Scientist: The target is a DUF4376 domain-containing protein from Vogesella sp. EB, possibly just one domain of it: MTRQQFGAARAAKLAELERDCSNAIIAGFASAALGNVHTYPAKDTDQQNLASSVLSSLMPNLPIDWATPFWCADENGNWAMRPHSATQIQQVGIDGKSAIIVAIQCKAVLEATMMAIDLYAPDATERLEAIKWPA

The starting binder is a nanobody: QVQLQESGGGVVGPGGSLRLACAFSGRIFIIVMVAWFRQTPGEERDFVAAIYMVSGSPSYGDFVEGRFTITRDNAKNTVNLQMNFLKPEDTADYYCAAVPLGRGLGRLAYWGQGTQVTVSS

A model of the two together, with the target as the first chain:
């Protein structure tokens, strides 16, 4: 591979990693806020609904038995609107944010690995092709 | 891509304590959450505890009743389960598992091989 071809391949890999990160963020996340592991949706509208639900849980003078329904899947993949206490929905919000942070950090690690490749090394192309988003 | 190894199991009397560790290696930056489960022969797997790797926020199964504490040690790349006031019904194989990035569909992708905890009278 020429130097010009390597530069183009590196730019294409960067664009690929950007898409992979965006897809990972919207794919959903796990949370054990309900006392077992559940899966939560994370498309843009789901993220907005979660933020709104967390905000509602922070209003003053909530009843002690306050709960908000939220769409999630149990460990068997069964989706339902499940009640969440204020503490539980806040934990889901924290977990969703943490999953986004992991995705951004994963991208940063892979980008740093890519940028460290010496383009004149005999294995440069092999090292570039080995950079993949986690399966 | 990620390997998990449990340790710290053993035999203890009722009311005793054990500290389990889950050591992870490989592409550890992809791990979102680590969880502990337990299983006795012929029974379904029970959720024990989970911890989110970035926030450190823990969650516990109902039967824990404040007796166990899950913590993360970033320097050692381990997640620990401190188990206090152990009862004979806590006897089980204890497994750690990891949820990797993008695995939000109710499947834990990486599992350890387990460590036996026996609480004998």
């Amino acid at each position: 591979m020429t130097r010009q071809q390597f530069g183009a391949a590196r730019a294409a890999k960067l664009a690929e990693l950007e898409r992979d990160c965006s897809n990972a963020i919207i794919a959903g996340f796990a949370s054990a806020a309900l006392g077992n592991v559940h899966t939560y949706p994370a498309k843009d509208t789901d993220q907005q609904n979660l933020a709104s639900s967390v905000l509602s849980s922070l209003m003053p003078n909530l009843p002690i038995d306050w709960a908000t329904p939220f769409w999630c899947a149990d460990e068997n993949g069964n989706w339902a609107m499940r009640p969440h206490s204020a503490t539980q929905i806040q934990q889901v919000g924290i977990d969703g944010k943490s999953a986004i942070i992991v995705a951004i950090q994963c991208k940063a690690v892979l980008e740093a690995t890519m940028m460290a490749i010496d383009l004149y090394a005999p294995d440069a192309t092999e090292r570039l092709e080995a950079i993949k988003w986690p399966a | 891509q990620v390997q998990l190894q449990e340790s710290g199991g053993g035999v203890v009397g009722p009311g005793g304590s054990l500290r389990l560790a889950c050591a992870f290696s490989g592409r550890i930056f992809i791990i979102v959450m680590v969880a502990w489960f337990r299983q006795t022969p012929g029974e379904e797997r029970d959720f024990v505890a989970a911890i989110y790797m970035v926030s450190g926020s823990p969650s516990y199964g109902d039967f824990v009743e404040g007796r166990f504490t899950i913590t993360r040690d970033n320097a050692k790349n381990t997640v620990n389960l401190q188990m206090n006031f152990l009862k004979p019904e806590d006897t089980a194989d204890y497994y750690c598992a990891a949820v990797p990035l993008g695995r939000g569909l109710g499947r834990l992708a990486y599992w350890g091989q387990g460590t036996q905890v026996t609480v004998s009278s």

Where does it sit?

Colleague: Every structure and binding outcome here comes from computation, not measurement. Numbering is sequential along each chain, not an antibody scheme. The binder's CDR1 and L101 cover a hydrophobic patch around target V102, C106, W133 and P134. CDR2 lies by target D95 and S98, and framework F47 rests on target A32 and G35 to V37.

Scientist: The first round changes the binder's I to V at position 31, Y to F at position 52 and S to A at position 57. What happens?

Colleague: Y52 hydrogen-bonds to the backbone of target A30 and packs against A30, D95 and S98. Binder I31 grazes target V102, and S57 grazes target Q91 and I94. The variant is far inferior by the score, with no reliable placement. Losing the tyrosine hydroxyl may matter, but no change is isolated.

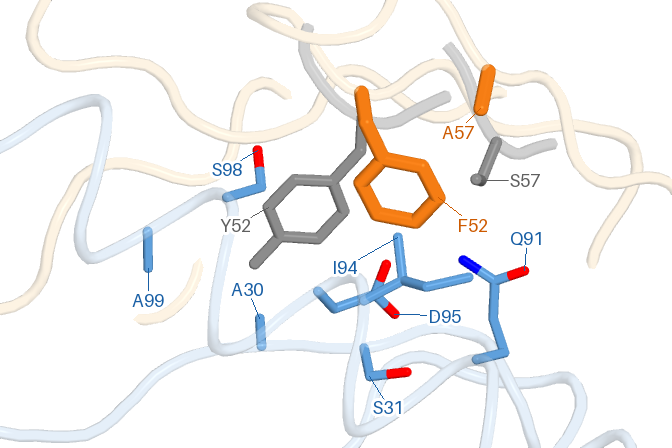
Y to F at position 52 and S to A at position 57 near target A30, Q91 and D95, with old side chains gray, new ones orange and target residues blue. In every panel, a dashed line is a polar contact in that particular model; some don't hold up in repeat predictions, and the text doesn't count them.

Scientist: What about Y to Q at position 52 alone, replacing the ring beside target A30, D95 and S98?

Colleague: That is a predicted gain and becomes the current lead. Q52 packs against target D95 and hydrogen-bonds to it. A neutral amide donor plausibly suits that carboxylate.

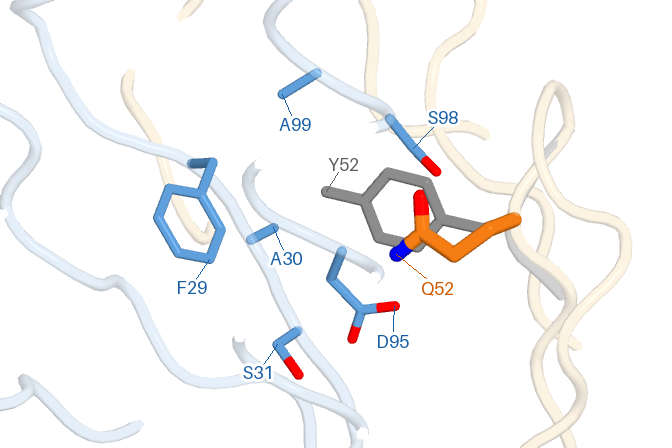
Y to Q at position 52, with target A30, D95 and S98.

Scientist: Next come I to W at position 31, V to W at position 32 and Q to R at position 52.

Colleague: I31 skims target V102, V32 rests on target A99 and V102, and Q52 bonds to target D95. The predicted loss is large, and no dependable pose emerges. Two tryptophans might crowd the helix, though the arginine could also be responsible.

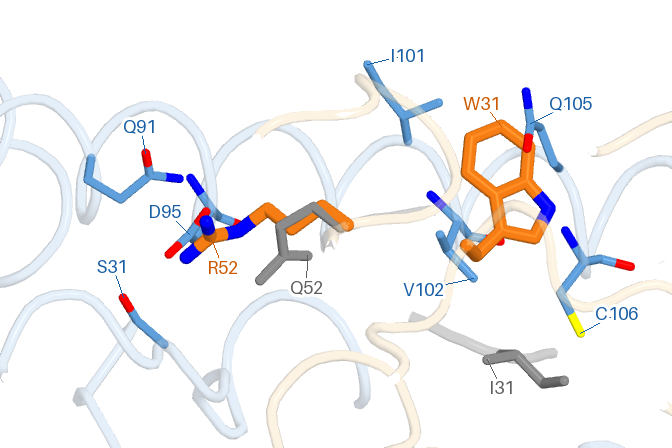
Q to R at position 52 and I to W at position 31, laid onto the earlier pose near target D95 and V102.

Scientist: And Q to R at position 52 with L to G at position 105 and G to S at position 106?

Colleague: Q52 bonds to target D95. In CDR3, both L105 and G106 make backbone hydrogen bonds to target T39, which the leucine also packs against. This is a much poorer predicted binder, with no trustworthy pose. Arginine may fit badly despite its complementary charge, or the leucine may be missed.

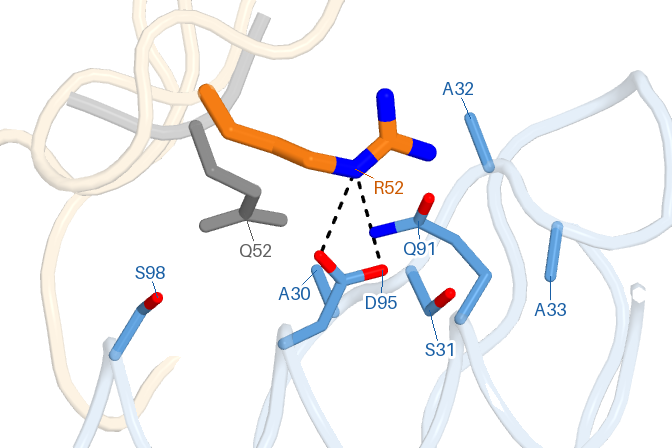
Q to R at position 52, with target Q91, D95 and S98.

Scientist: What about F to N at position 29, V to T at position 99 and G to S at position 106?

Colleague: Binder F29 lies on target C106 and V109, V99 brushes target A30, and G106 bonds to target T39. The combination is superior by the score, so all three carry forward. N29 only grazes target V102 and C106, T99 still brushes target A30, and S106 has no lasting contact. These sparser contacts don't explain the gain.

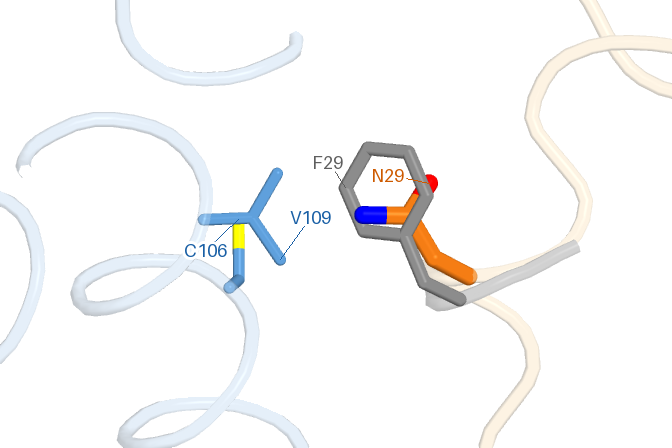
F to N at position 29, with target C106 and V109.

Scientist: Then I to L at position 31, Q to K at position 52 and S to R at position 57?

Colleague: Q52 rests against target D95, while I31 lightly touches target V102, and S57 target Q91 and I94. The changes are expected to reduce affinity sharply, and the pose is uncertain. Two long cations may be hard to accommodate in CDR2, though neither is tested alone.

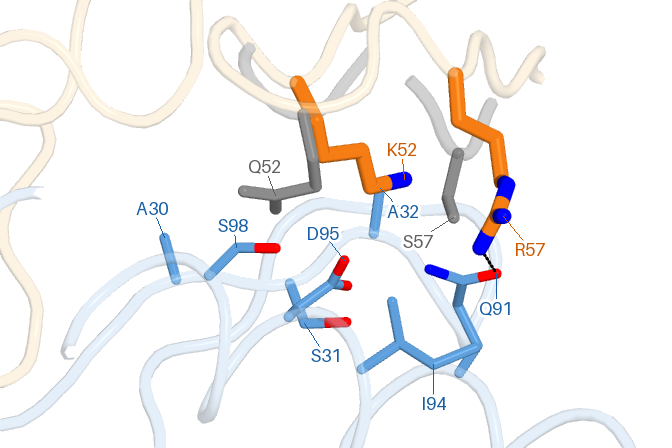
Q to K at position 52 and S to R at position 57, near target Q91, I94 and D95.

Scientist: How does R to Y at position 27 fare?

Colleague: R27, in CDR1, leans on target P134. The prediction is essentially unchanged, so the current lead stays. Y27 finds no stable contact, suggesting that this packing contributes little here.

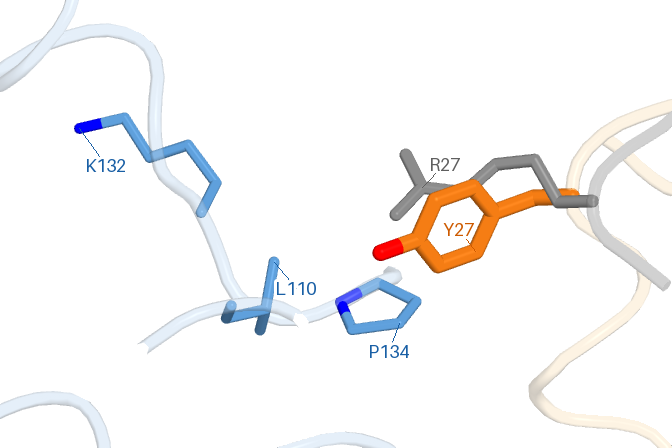
R to Y at position 27, with target L110, K132 and P134.

Scientist: Now I to D at position 30, L to R at position 101 and G to K at position 102.

Colleague: I30 packs against target P134, L101 nestles among target A24, V102, A103, C106 and W133, and G102 skims target A24 and A27. This round is predicted to destabilize the complex greatly, leaving no reliable pose. Burying charges against a nonpolar surface is a likely cause.

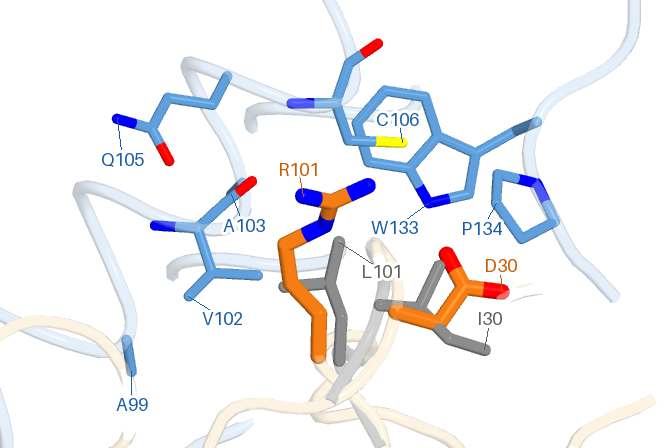
L to R at position 101 and I to D at position 30, laid onto the earlier pose near target V102, W133 and P134.

Scientist: What about P to A at position 58 with L to M at position 101?

Colleague: P58 just reaches target Q91, and L101 occupies that hydrophobic patch. The pair is about level by the score and isn't kept. A58 has no steady partner, while M101 trades target A24 for P134 and retains the rest. Binder T99 also settles against target A30. Methionine seems an adequate nonpolar substitute.

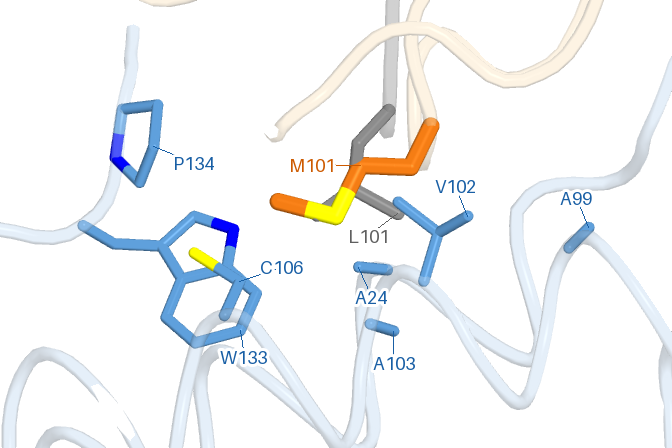
L to M at position 101, with target V102, C106, W133 and P134.

Scientist: And N to V at position 29?

Colleague: N29 has only glancing contact with target V102 and C106. The result is a large predicted loss. V29 holds no steady contact, and other residues shift: V32 loses target A99, V54 leaves target S98 and I101 for V102, and I30 gains target C106. The branched valine may reshape CDR1 and alter how the binder sits.

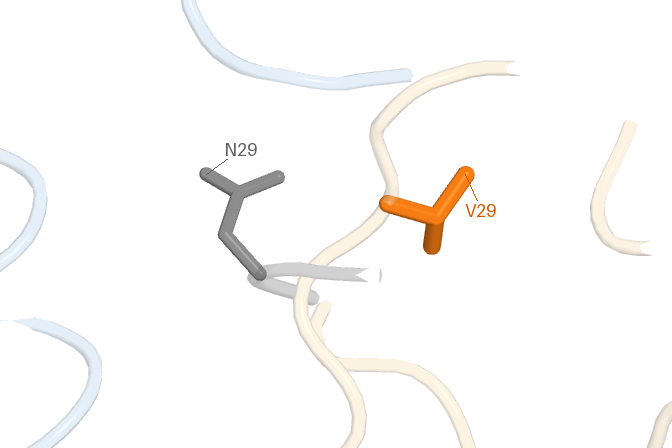
N to V at position 29, with the old binder laid onto the new pose and no target residue close enough to draw.

Scientist: What does L to I at position 101 do, where leucine meets target A24, V102, A103, C106 and W133?

Colleague: Expected affinity stays about the same, and leucine remains. I101 keeps all those partners except A24, so that contact appears dispensable.

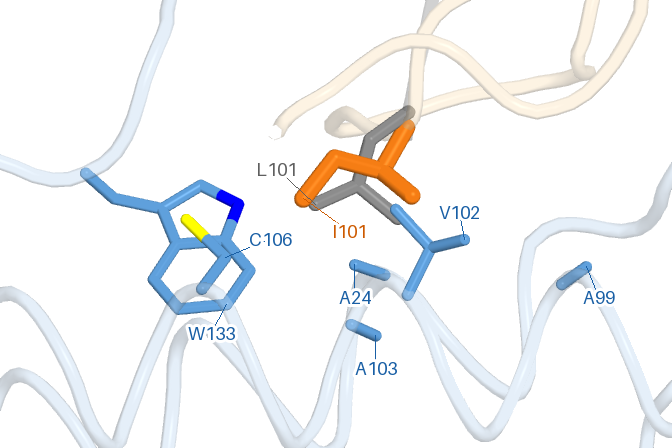
L to I at position 101, with target A24, V102, C106 and W133.

Scientist: And Q to E at position 52, where glutamine lies against target D95?

Colleague: It gives a far poorer predicted binder. E52 hydrogen-bonds to target S98, and S59 to the backbone of target A32, but L101 loses target C106. The new carboxylate also sits close to target D95, and their repulsion probably outweighs the added bonds.

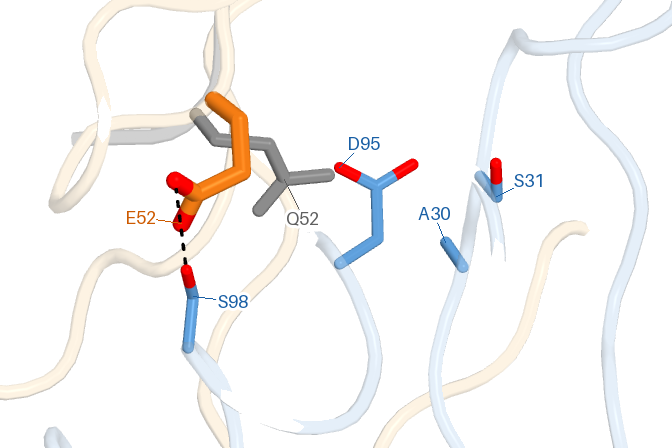
Q to E at position 52, with target D95 and S98.

Scientist: Next are L to V at position 101 and L to F at position 108.

Colleague: L101 sits in the hydrophobic patch, and L108 has no regular partner. Together the changes are expected to enhance affinity greatly, making this the current lead. V101 keeps target V102, A103, C106 and W133, while F108 packs against target V37, which binder M33 releases. Binder R27 gains a hydrogen bond to the backbone of target K132, the G102 backbone bonds to target W133, and R103 meets target A135. The smaller valine may let CDR3 settle closer while phenylalanine adds packing, but neither can take sole credit.

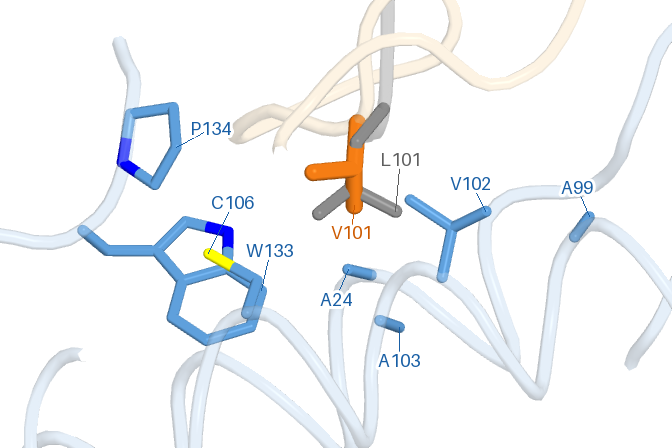
L to V at position 101, with target V102, A103, C106 and W133.

Scientist: What about S to N at position 57 and V to F at position 101?

Colleague: S57 now hydrogen-bonds to target Q91, and V101 holds the patch around target W133. This variant is far inferior by the score. N57 merely grazes target I94, and F101 adds target A24. Binder M33 and S59 gain contacts, but the bonds to target K132 and W133 disappear, as does a salt bridge from binder R103 to target D20. The ring may prop CDR3 away, though position 57 could contribute.

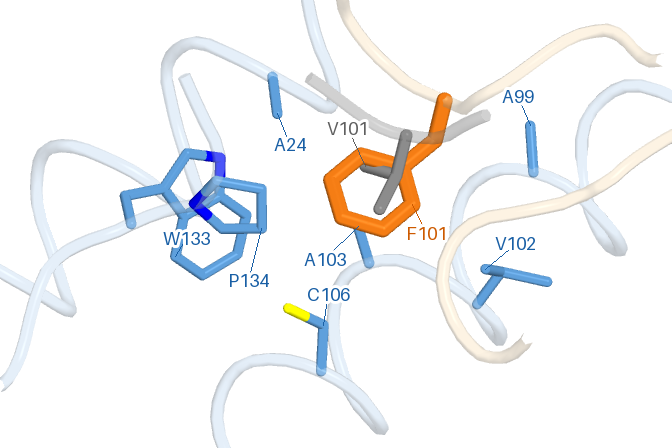
V to F at position 101, with target A24, C106 and W133.

Scientist: And G to I at position 102 with L to R at position 105?

Colleague: The G102 backbone bonds to target W133, and L105 covers target G28, F29 and T39. There is no clear predicted gain or loss, so the current lead stands. I102 packs against target P134 and A135, while R105 only skims target A27 and T39. Binder R103 loses target A135, and R107 loses contacts with target D74 and E75. The new packing may offset these losses.

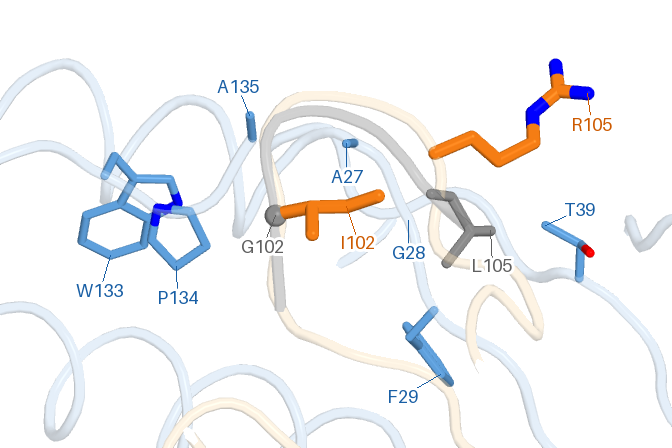
G to I at position 102 and L to R at position 105, near target T39, W133, P134 and A135.

Scientist: How about I to V at position 30, S to A at position 57 and S to T at position 59?

Colleague: I30 touches target P134, S57 bonds to target Q91, and S59 rests on target A32. A large predicted loss follows. V30 and T59 keep their partners, but A57 only brushes target Q91 and I94. CDR3 also loses its packing on target C106 and its bonds to target W133 and D20. The missing S57 hydroxyl is a plausible cause, though it isn't isolated.

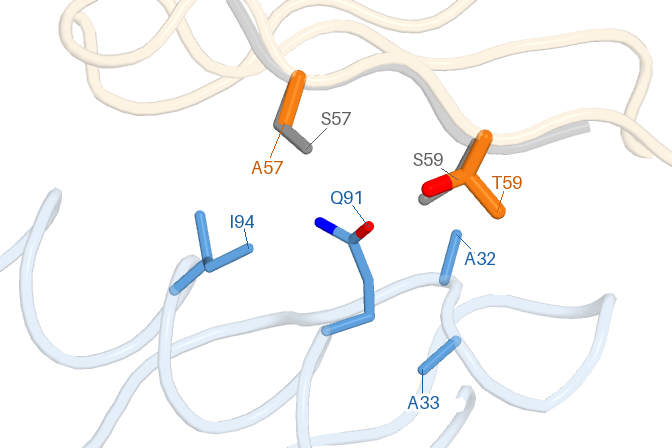
S to T at position 59 and S to A at position 57, near target A32, Q91 and I94.

Scientist: Which design is best overall?

Colleague: The one carrying N29, Q52, T99, V101, S106 and F108. It is a far better predicted binder than the start, with a confidently modelled interface.

Its sequence is: QVQLQESGGGVVGPGGSLRLACAFSGRINIIVMVAWFRQTPGEERDFVAAIQMVSGSPSYGDFVEGRFTITRDNAKNTVNLQMNFLKPEDTADYYCAATPVGRGLSRFAYWGQGTQVTVSS

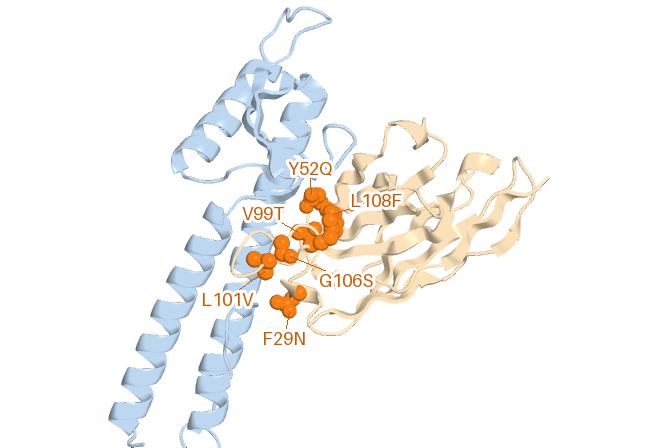
The whole final complex, with the target pale blue, the binder pale orange and side chains that differ from the start as orange spheres.

Scientist: So what does this target want from a binder?

Colleague: The predictions favor a neutral hydrogen-bond donor, glutamine, at binder position 52 beside target D95, and a modest nonpolar side chain at 101 against target V102, A103, C106 and W133. The best pairing seen is V101 with an aromatic F108 on target V37. Binder I30, V32, F47 and V54 supply further nonpolar packing. Around them, the favored design has polar links from S57 to target Q91, R27 to target K132, the G102 backbone to target W133, and R103 to target D20.

The predictions argue directly against glutamate at 52 and valine at 29. With less certainty, because these changes come in groups, they also disfavor cations at 52, charges facing the hydrophobic patch, bulky rings at 31, 32 or 101, and replacing the serine at 57.